# Supplementary Note: Interface Swaps in a Nanobody Against a Rhizobium DUF4440 Domain-Containing Protein

## The starting design and how it sits

The target is a DUF4440 domain-containing protein from Rhizobium, and the sequence used may be only one domain of it. The binder is a nanobody (VHH). Residues are numbered sequentially along each chain, not by an antibody scheme. No laboratory measurements enter this note: the structures and the binding effects are all computational predictions.

Target sequence: MTVEYELLEAERALYDAMVRKDIGALEGILHSDLIFVHSTALVEDRPAYLASVAANRYRYESIVPRPGGITRAYGDFALMSAEVDMNATLHVQVVLGWVREASRWLLVLRHAARIP

Starting design: QVQLVETGGGLVQAGGSLRLSCAASGNISGILLMGWFRQAPGKQRELVAAITSDGNTYYADSVKGRFTISRDNTKGSVYLQMNSLKPEDTAVYYCAALRLGSGNDADLYWGRGTQVTVSS

This is the structural model for those sequences.
């Protein structure tokens, strides 16, 4: 499989786990040093984000990347960048940073910013 | 364009310390994080440490507890304090900056690298 295909699968699994609020799946995806930046500028680490999801703090009904995103790989690190529609009505620019450890892509960075 | 200049590399004995510095200049608006990669001969480039403008950090497992990344709040410069150095830390260390561009553009900008050599 290509690195791009692996990263697209990792992205899909991340968004599916977020929408389902699947803590077990998220624990397999999120790196221990996760930096999760919300479109509100709130920053959470992995334990804080997992706790927030478990407490239903965030409404995740749908998370759909628009076409035209980019993927770039740099050894054991990769970037993905795309516009994403959240809950059909919130448009954000999302950057995902991934590191490969033990043959798995783990999310170390998620950065979202609103698109006016 | 973002220009990144590394300093502080050199030769050190195992167990020693070095401090790397990286100065960013040019179009530095939109930098989300800066960090350090390293590449030893015959190996792929690997992410060592990164820091956001807010001070949140990442470390590769191989350097946790030995390396500390920090930044200068006034300059956008980043530093890597490397303690308890081992021969396997020998590599060219590259400063990198993750910058958002217009649209979906996001890329890493790279310095020229600085050699770190750890002798046994």
């Amino acid at each position: 499989m290509t690195v791009e295909y692996e990263l697209l699968e990792a992205e899909r699994a991340l968004y599916d786990a977020m929408v389902r609020k699947d803590i077990g799946a998220l624990e397999g995806i999120l790196h221990s040093d996760l930096i999760f930046v919300h479109s509100t500028a709130l920053v959470e680490d992995r334990p804080a984000y997992l706790a927030s999801v478990a407490a239903n703090r965030y409404r995740y009904e749908s998370i759909v990347p628009r076409p035209g995103g980019i993927t770039r790989a740099y050894g054991d690190f990769a970037l993905m960048s795309a516009e994403v529609d959240m809950n059909a009505t919130l448009h954000v620019q999302v950057v995902l940073g991934w590191v490969r450890e033990a043959s798995r892509w783990l999310l170390v960075l998620r950065h979202a910013a609103r698109i006016p | 364009q973002v220009q990144l200049v590394e300093t502080g590399g050199g030769l050190v004995q195992a167990g020693g310390s070095l401090r790397l510095s990286c100065a960013a200049s040019g179009n530095i608006s939109g930098i989300l994080l800066m960090g350090w990669f390293r590449q030893a001969p015959g190996k792929q480039r690997e992410l060592v440490a990164a820091i956001t403008s807010d001070g949140n950090t990442y470390y590769a497992d191989s350097v946790k507890g030995r390396f500390t990344i920090s930044r200068d709040n006034t300059k956008g410069s980043v530093y890597l304090q490397m303690n308890s150095l081992k021969p396997e830390d020998t590599a060219v260390y590259y400063c990198a900056a993750l910058r958002l561009g217009s649209g979906n553009d996001a890329d890493l900008y790279w310095g020229r690298g600085t050699q770190v050599t750890v002798s046994s």

The nanobody lies against a face of the target built mostly from strands, where greasy residues alternate with polar and charged ones. In CDR1, binder Leu32 packs against target Val95 and His111. In CDR2, binder Thr52 and Asn56 cover target Ile35, while Tyr58 reaches target His31, Asp33 and Val108. Framework Lys64 forms a salt bridge with target Asp33.

CDR3 supplies much of the rest. Binder Leu98 and Leu100 rest on target Leu79 and Val95. The Asn104 side chain hydrogen-bonds to the backbone of target Gly68 and Glu83. Binder Asp105 and Asp107 both form salt bridges with target Arg72, and Leu108 packs on target Tyr74 and Phe77. Framework Phe37, Leu47 and Trp110 border the same aromatic patch. Two acidic pairings, binder Glu46 near target Asp76 and binder Asp61 near target Glu101, look unfavorable.

Each mutant below is built from the best design so far and compared with it. A mutant that outperforms it takes its place; any other is set aside.

## Y59R/L98F

This mutant combines a CDR2 swap, Y59R, with a CDR3 swap, L98F, and underperforms the starting design in silico by a wide margin. Tyr59 holds target Asp33 through a backbone hydrogen bond; Arg59 only grazes that residue, despite its opposite charge. Phe98 keeps the contact with target Leu79 and adds Val95. Framework hydrogen bonds from Arg45 and Leu47 to target Asp76 disappear. The larger ring at 98 may disturb the fit, though the pair cannot be separated.

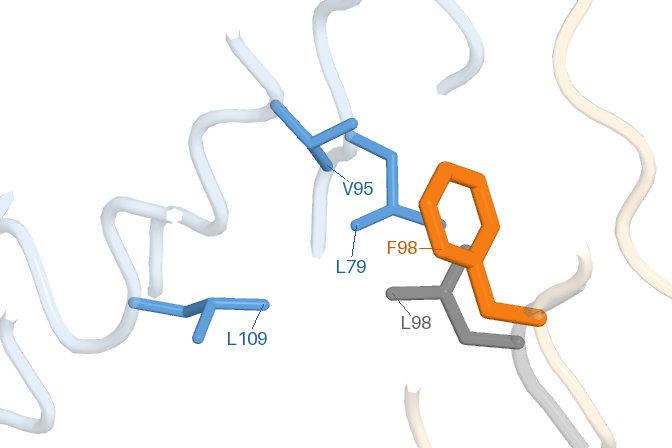
Close-up of L98F near target Leu79, Val95 and Leu109, with the old side chain in gray, the new one in orange and the target's residues in blue. The close-ups each come from a single predicted structure, whose polar contacts are dashed; the text counts only contacts that most of the models share.

## L98W/D107Q

Both swaps, L98W and D107Q, fall in CDR3, and together they far underperform the best design so far in silico. Before the change, Leu98 packs on target Leu79, while Asp107 forms a salt bridge with target Arg72 and a hydrogen bond to Tyr74. The mutant's predicted placement is too uncertain for its contacts to be read. A plausible reason is charge: Gln is neutral and cannot form the salt bridge with Arg72. The much bulkier Trp98 may contribute too.

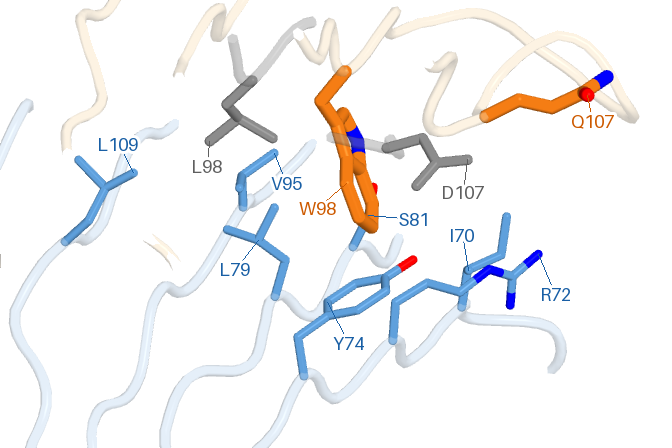
Close-up of L98W and D107Q near target Ile70, Arg72, Tyr74, Leu79, Ser81, Val95 and Leu109.

## Y58L/N104G

With Y58L in CDR2 and N104G in CDR3, the mutant underperforms in silico, again by a large margin. Tyr58 touches target His31, Asp33 and Val108; Leu58 keeps Val108 and picks up Ile35, but leaves the two polar neighbors. Asn104 hydrogen-bonds to the backbone of target Gly68 and Glu83, whereas Gly104 makes only a faint contact with Gln93. The likely cost is lost polarity, since neither replacement has a polar side chain.

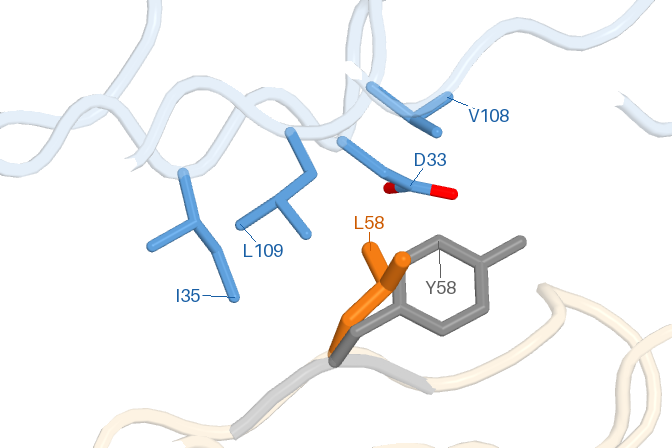
Close-up of Y58L near target Asp33, Ile35, Val108 and Leu109, with the old binder laid onto the new pose.

## D54A/T57S/L100F

Two CDR2 swaps, D54A and T57S, join L100F in CDR3, and the mutant falls far short of the best design so far in silico. The CDR2 positions matter little by contact: residue 54 lightly touches target Val43 before and after, and residue 57 stays near Ile35 but drifts from Asp33. Phe100 still packs on target Val95 and adds Gln93. At the framework edge, Gln44 and Arg45 lose their contacts with target Gly75 and Asp76. The local contacts do not explain so large a drop.

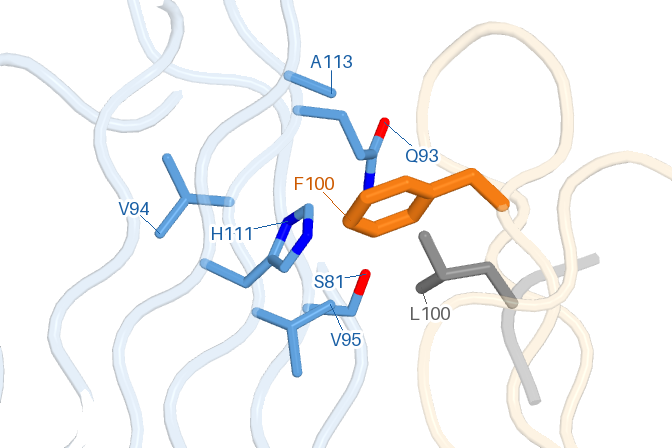
Close-up of L100F near target Ser81, Gln93, Val94, Val95, His111 and Ala113.

## N56D/D105F/A106F

Here N56D in CDR2 is paired with D105F and A106F in CDR3; in silico, the result underperforms heavily. Asp56 still packs on target Ile35, as Asn56 does. The larger change is in CDR3, where Asp105 gives up its salt bridge with target Arg72 and Phe105 packs on Ile70 instead. Phe106 spreads over target Ile70, Arg72, Leu79 and Ser81, replacing a backbone hydrogen bond to Arg72. Extra greasy contact apparently does not make up for the missing charge pairing, although three swaps are mixed here.

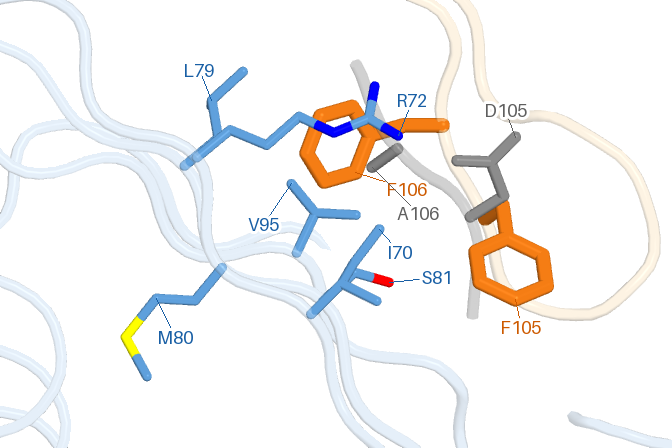
Close-up of D105F and A106F near target Ile70, Arg72, Leu79, Met80, Ser81 and Val95.

## N104G/D107N

Two polar CDR3 side chains change, through N104G and D107N, and the mutant underperforms by a wide margin in silico. Gly104 loses the side-chain hydrogen bonds to the backbone of target Gly68 and Glu83 and merely brushes Ser81 and Gln93. Asn107 has no lasting contact with the target, where Asp107 pairs with Arg72 and Tyr74. Asp105 also loses its salt bridge with Arg72. Asn is close to Asp in size but neutral, so lost charge is a reasonable suspect.

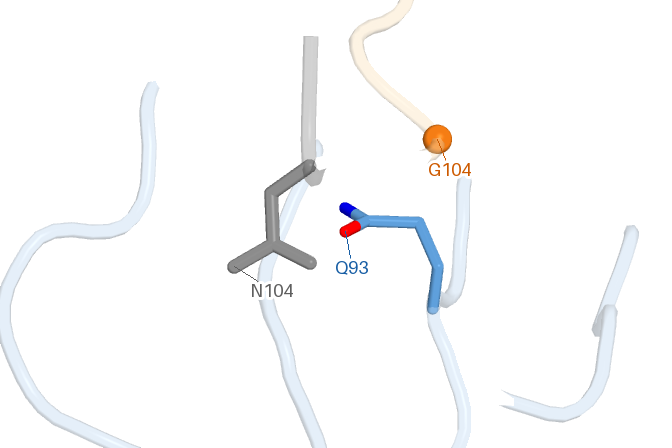
Close-up of N104G near target Gln93, with the old binder laid onto the new pose.

## Y58L/D107N

Y58L in CDR2 and D107N in CDR3 come together in this mutant, which lands far below the best design so far in silico. Leu58 retains target Val108 but not His31 or Asp33, and Asn107 again finds no stable partner in place of Arg72 and Tyr74. There are gains: Leu98 reaches target Val95, and the Asn104 backbone hydrogen-bonds to Glu83. They seem not to compensate for the polar and charged contacts lost at both swapped positions.

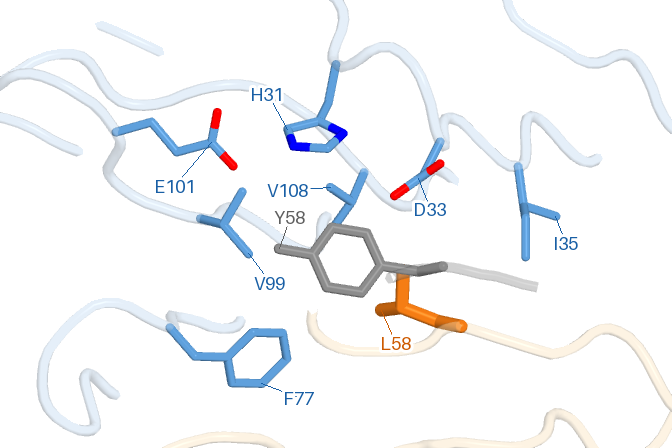
Close-up of Y58L near target His31, Asp33, Ile35, Phe77, Val99, Glu101 and Val108.

## L32F/N56S/L100I

This mutant carries L32F in CDR1, N56S in CDR2 and L100I in CDR3, and it outperforms the starting design in silico, becoming the best design so far. Phe32 packs on target Val37, Leu109 and His111, where Leu32 meets Val95 and His111. Ser56 stays on target Ile35, and Ile100 keeps Val95 while adding His111. Some CDR3 contacts are lost, including the Asp105 salt bridge with Arg72, but Asp107 keeps its own. The larger aromatic surface of Phe32 may help, though no single swap can be credited.

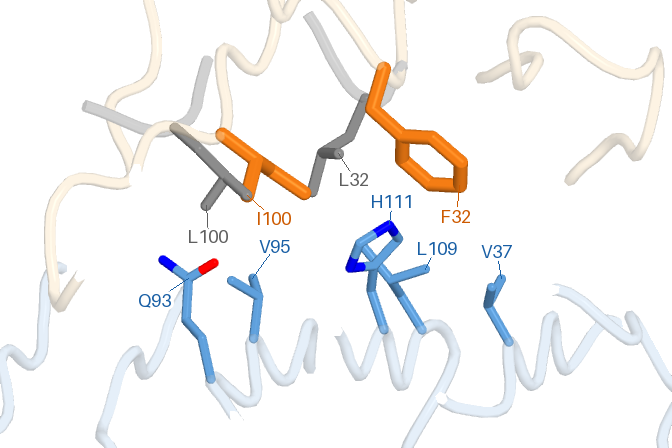
Close-up of L32F and L100I near target Val37, Gln93, Val95, Leu109 and His111.

## I100T/G103A/D105Y

Three CDR3 swaps, I100T, G103A and D105Y, are tested on the new background, and the mutant underperforms it by a wide margin in silico. Ile100 packs on target Val95 and His111, while Thr100 only skims His111. The backbone hydrogen bond from Gly103 to target Gln93 is gone with Ala103. Tyr105 gains packing on target Ile70, where Asp105 has just a light touch on Gln93. Thr is smaller and more polar than Ile, which may weaken the packing, but the three effects are entangled.

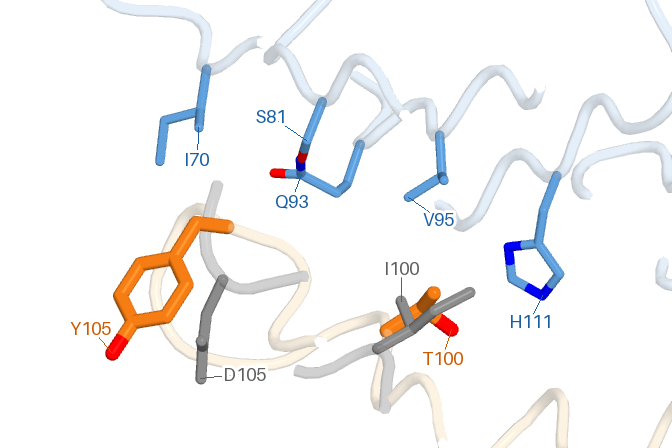
Close-up of I100T and D105Y near target Ile70, Ser81, Gln93, Val95 and His111.

## S56L/D107G

S56L in CDR2 and D107G in CDR3 give a mutant that far underperforms the best design so far in silico. Leu56 packs on target Ile35 just as Ser56 does, so that contact does not separate the two. Gly107 grazes target Ile70 and has no side chain to pair with Arg72. The whole binder also shifts, and Phe32 trades target Val37 and Leu109 for Val95. Loss of the acidic group at 107 is the simplest explanation, but not an isolated one.

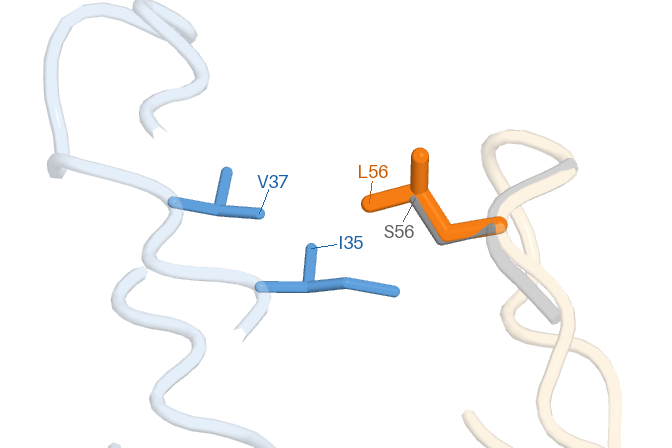
Close-up of S56L near target Ile35 and Val37, with the old binder laid onto the new pose.

## G103Q/L108I

In CDR3, G103Q and L108I are swapped in together, and the mutant underperforms strongly in silico. Gly103 makes a backbone hydrogen bond to target Gln93; Gln103 only lightly touches Gln93 and Glu83. Leu108 packs on target Tyr74 and Phe77, and Ile108 keeps just Tyr74. Ile is as greasy as Leu but differently branched, so shape rather than polarity may be at fault there. Gln103 adds bulk where there was none, and the two causes remain mixed.

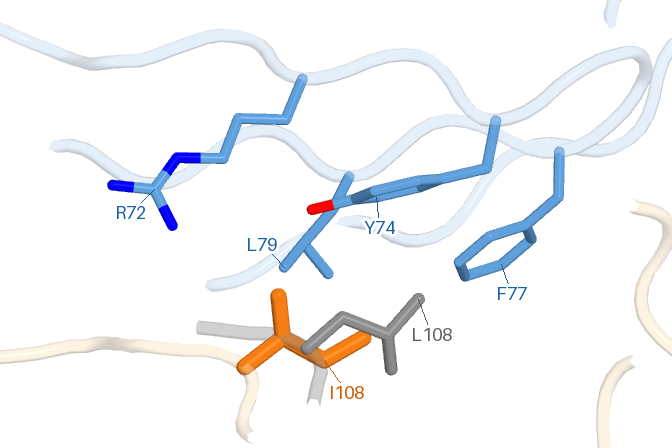
Close-up of L108I near target Arg72, Tyr74, Phe77 and Leu79.

## S56N/Y58F

Both swaps sit in CDR2: S56N restores the starting residue, and Y58F removes only a hydroxyl. In silico, the mutant underperforms the best design so far by a wide margin. Asn56 still packs on target Ile35. Phe58 holds target Asp33 and Val108 but loses His31 and Val99. Since Phe keeps the aromatic ring, the missing polar group may be what counts at 58, though the change at 56 could also play a part.

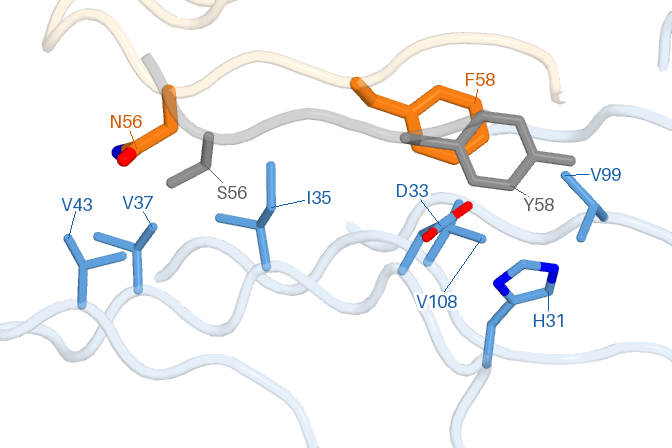
Close-up of S56N and Y58F near target His31, Asp33, Ile35, Val37, Val43, Val99 and Val108.

## T52D/Y59H/L108Y

T52D and Y59H alter CDR2 while L108Y alters CDR3, and the combination performs far worse in silico. Beforehand, Thr52 packs on target Ile35, the Tyr59 backbone hydrogen-bonds to Asp33, and Leu108 packs on Tyr74 and Phe77. The mutant's pose is too poorly defined to show what replaces these contacts. A charged Asp is an awkward neighbor for greasy Ile35, which may be part of the problem.

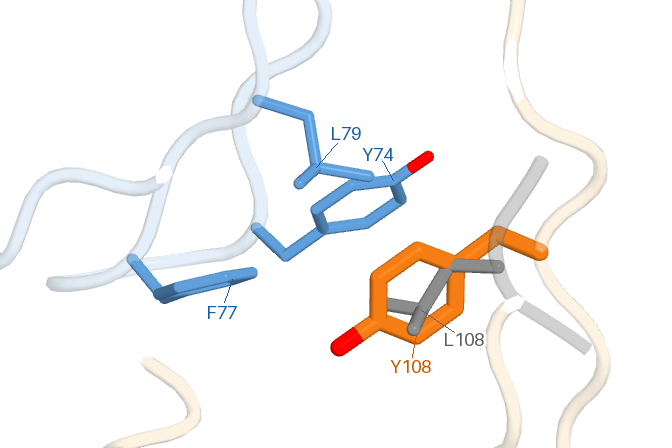
Close-up of L108Y near target Tyr74, Phe77 and Leu79, with the variant laid onto the earlier design's pose.

## F32Q/A106G

F32Q in CDR1 is combined with A106G in CDR3, and this mutant also underperforms in silico by a large margin. Phe32 packs on target Val37, Leu109 and His111, whereas Ala106 has only slight contact with Ser81 and Val95. No dependable arrangement is predicted for the mutant. Gln is polar and lacks the aromatic ring, so it is probably a poor substitute on this largely greasy patch.

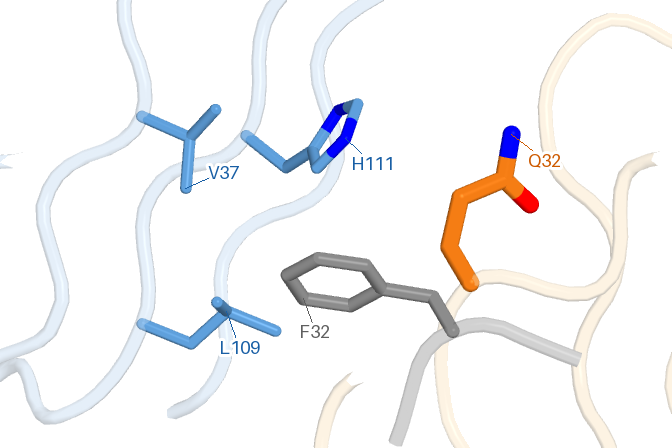
Close-up of F32Q near target Val37, Leu109 and His111.

## T52L/S56P/N104F

With T52L and S56P in CDR2 and N104F in CDR3, the mutant trails the best design so far by a wide margin in silico. Leu52 and Pro56 both still pack on target Ile35, so contacts there look preserved. At 104, the Asn side chain's hydrogen bonds to the backbone of target Gly68 and Glu83 give way to Phe packing over Gly68, Gly69, Ala82 and Glu83. A greasy ring cannot replace those hydrogen bonds, a likely but unisolated cause.

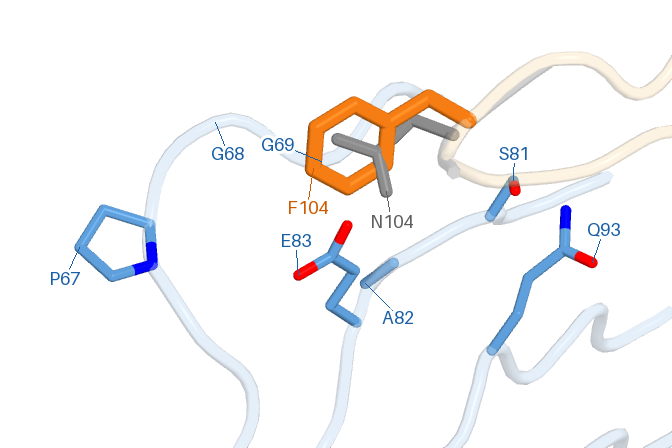
Close-up of N104F near target Pro67, Gly68, Gly69, Ser81, Ala82, Glu83 and Gln93.

## I100L/D107N

I100L returns CDR3 position 100 to its starting residue, and D107N neutralizes a nearby acid; the mutant far underperforms in silico. Leu100 keeps target His111 but drops Val95. Asn107 hydrogen-bonds to target Tyr74, yet the salt bridge with Arg72 is gone. Elsewhere, Leu108 gains target Leu79 and Tyr58 loses Val99. The hydrogen bond apparently does not compensate for the lost charge pairing, with the caveat that position 100 changes too.

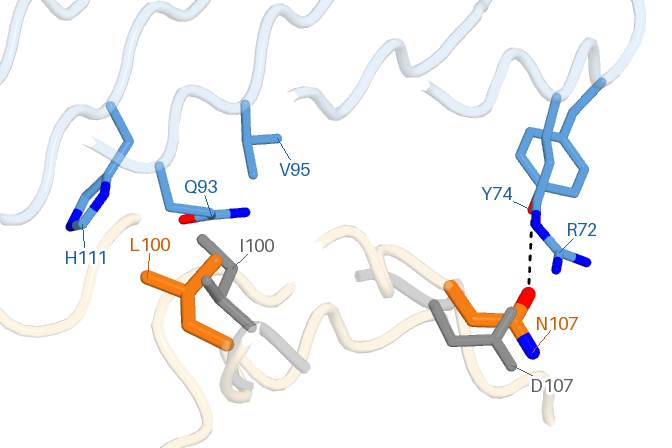
Close-up of I100L and D107N near target Arg72, Tyr74, Gln93, Val95 and His111.

## L98Y/D107E

L98Y and D107E both change CDR3, and the mutant underperforms the best design so far in silico by a wide margin. Leu98 packs on target Leu79, and Asp107 pairs with Arg72. The predicted pose is not firm enough to say what Tyr98 and Glu107 do instead. Glu keeps the negative charge, so loss of charge cannot be the explanation here; the bulkier, more polar Tyr98 is a possible culprit.

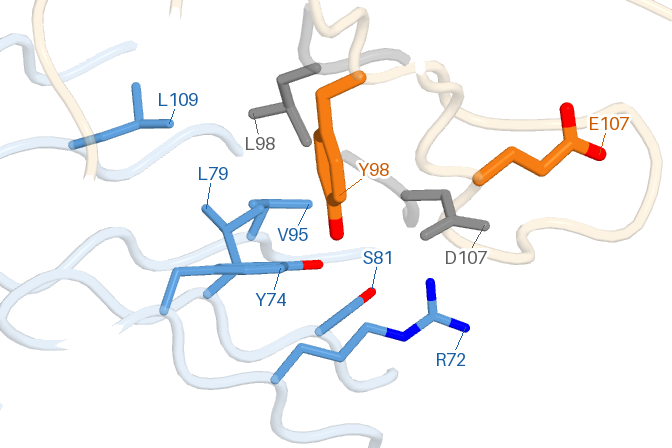
Close-up of L98Y and D107E near target Arg72, Tyr74, Leu79, Ser81, Val95 and Leu109.

## L98H/G103T/L108I

Three CDR3 swaps, L98H, G103T and L108I, make a mutant that performs far worse in silico. They replace Leu98 on target Leu79, the Gly103 backbone hydrogen bond to Gln93, and Leu108 on Tyr74 and Phe77. The new contacts cannot be read with any confidence. His is more polar than Leu and likely suits the greasy Leu79 less well, but any of the three swaps could be responsible.

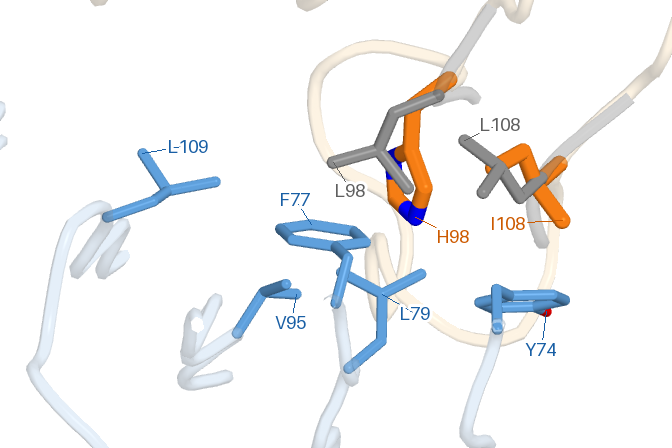
Close-up of L98H and L108I near target Tyr74, Phe77, Leu79, Val95 and Leu109, with the variant laid onto the earlier design's pose.

## I100N/D107E

I100N and D107E, both in CDR3, yield a mutant that outperforms the best design so far in silico and replaces it. The swapped residues do not show why: Asn100 only skims target Gln93, His111 and Ala113, where Ile100 packs on Val95 and His111, and Glu107 has no steady partner in place of Arg72. The gains lie elsewhere. Phe32 packs on target Val95, Phe37 on Tyr74, and the Gln44 side chain hydrogen-bonds to the backbone of Gly75. Phe32 gives up Val37 and Leu109 in return. How the two swaps share the effect is unknown.

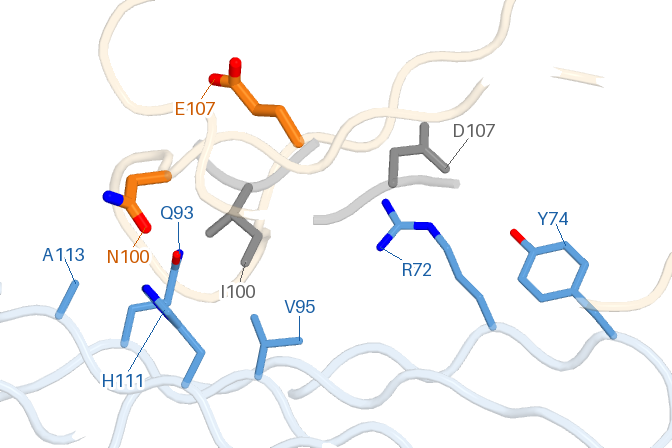
Close-up of I100N and D107E near target Arg72, Tyr74, Gln93, Val95, His111 and Ala113.

## The overall best design

The I100N/D107E mutant is the overall best. Relative to the starting design, it carries L32F/N56S/L100N/D107E, and its interface is predicted with confidence. In it, Asp105 forms the salt bridge with target Arg72.

Final design: QVQLVETGGGLVQAGGSLRLSCAASGNISGIFLMGWFRQAPGKQRELVAAITSDGSTYYADSVKGRFTISRDNTKGSVYLQMNSLKPEDTAVYYCAALRNGSGNDAELYWGRGTQVTVSS

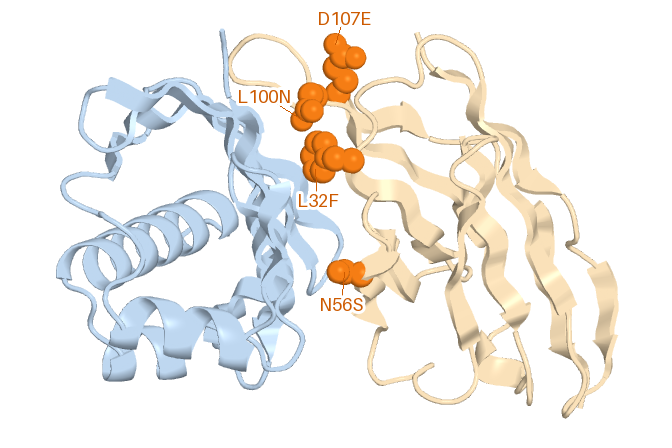
The whole final complex, with the target in pale blue, the binder in pale orange and the side chains that differ from the start as orange spheres.

## What this target wants from a binder

The predictions favor a greasy, aromatic contact from CDR1. Phe32 is present in both mutants that outperform, and Gln32 appears in one that fails, though always alongside other swaps.

In CDR2, they favor Tyr58, which is both aromatic and polar, beside target Asp33 and Val108: Leu and Phe each underperform there in company. Position 56 touches target Ile35 whichever residue it holds, so contacts give little guidance; Ser is simply the residue in the best design. Thr52 is best left alone, as neither Asp nor Leu helps in the combinations tried.

CDR3 carries the most exacting positions. Leu98 suits target Leu79, and every aromatic replacement tried, Phe, Trp, Tyr or His, accompanies a large drop. Leu108 likewise resists Ile and Tyr. Asn104 should keep its side-chain hydrogen bonds to the target backbone, which neither Gly nor Phe can make. Gly103 is best kept small, given its backbone hydrogen bond to Gln93 and the failures that include Ala, Gln or Thr.

Near target Arg72, negative charge is the safer choice. Asp105 has no successful replacement, and neutral Gln, Asn or Gly at 107 always accompanies a large loss. Glu107 appears in one failure and in the best design, so acidity there seems helpful but not sufficient. Position 100 follows no simple rule: Ile and Asn both appear in mutants that outperform, while Phe, Thr and a return to Leu do not.

What to avoid, then, is bulk at 98 and 103, neutral side chains at 107, and greasy replacements for Asn104 or Asp105. Because every mutant combines swaps, these are leanings rather than proven effects of single residues.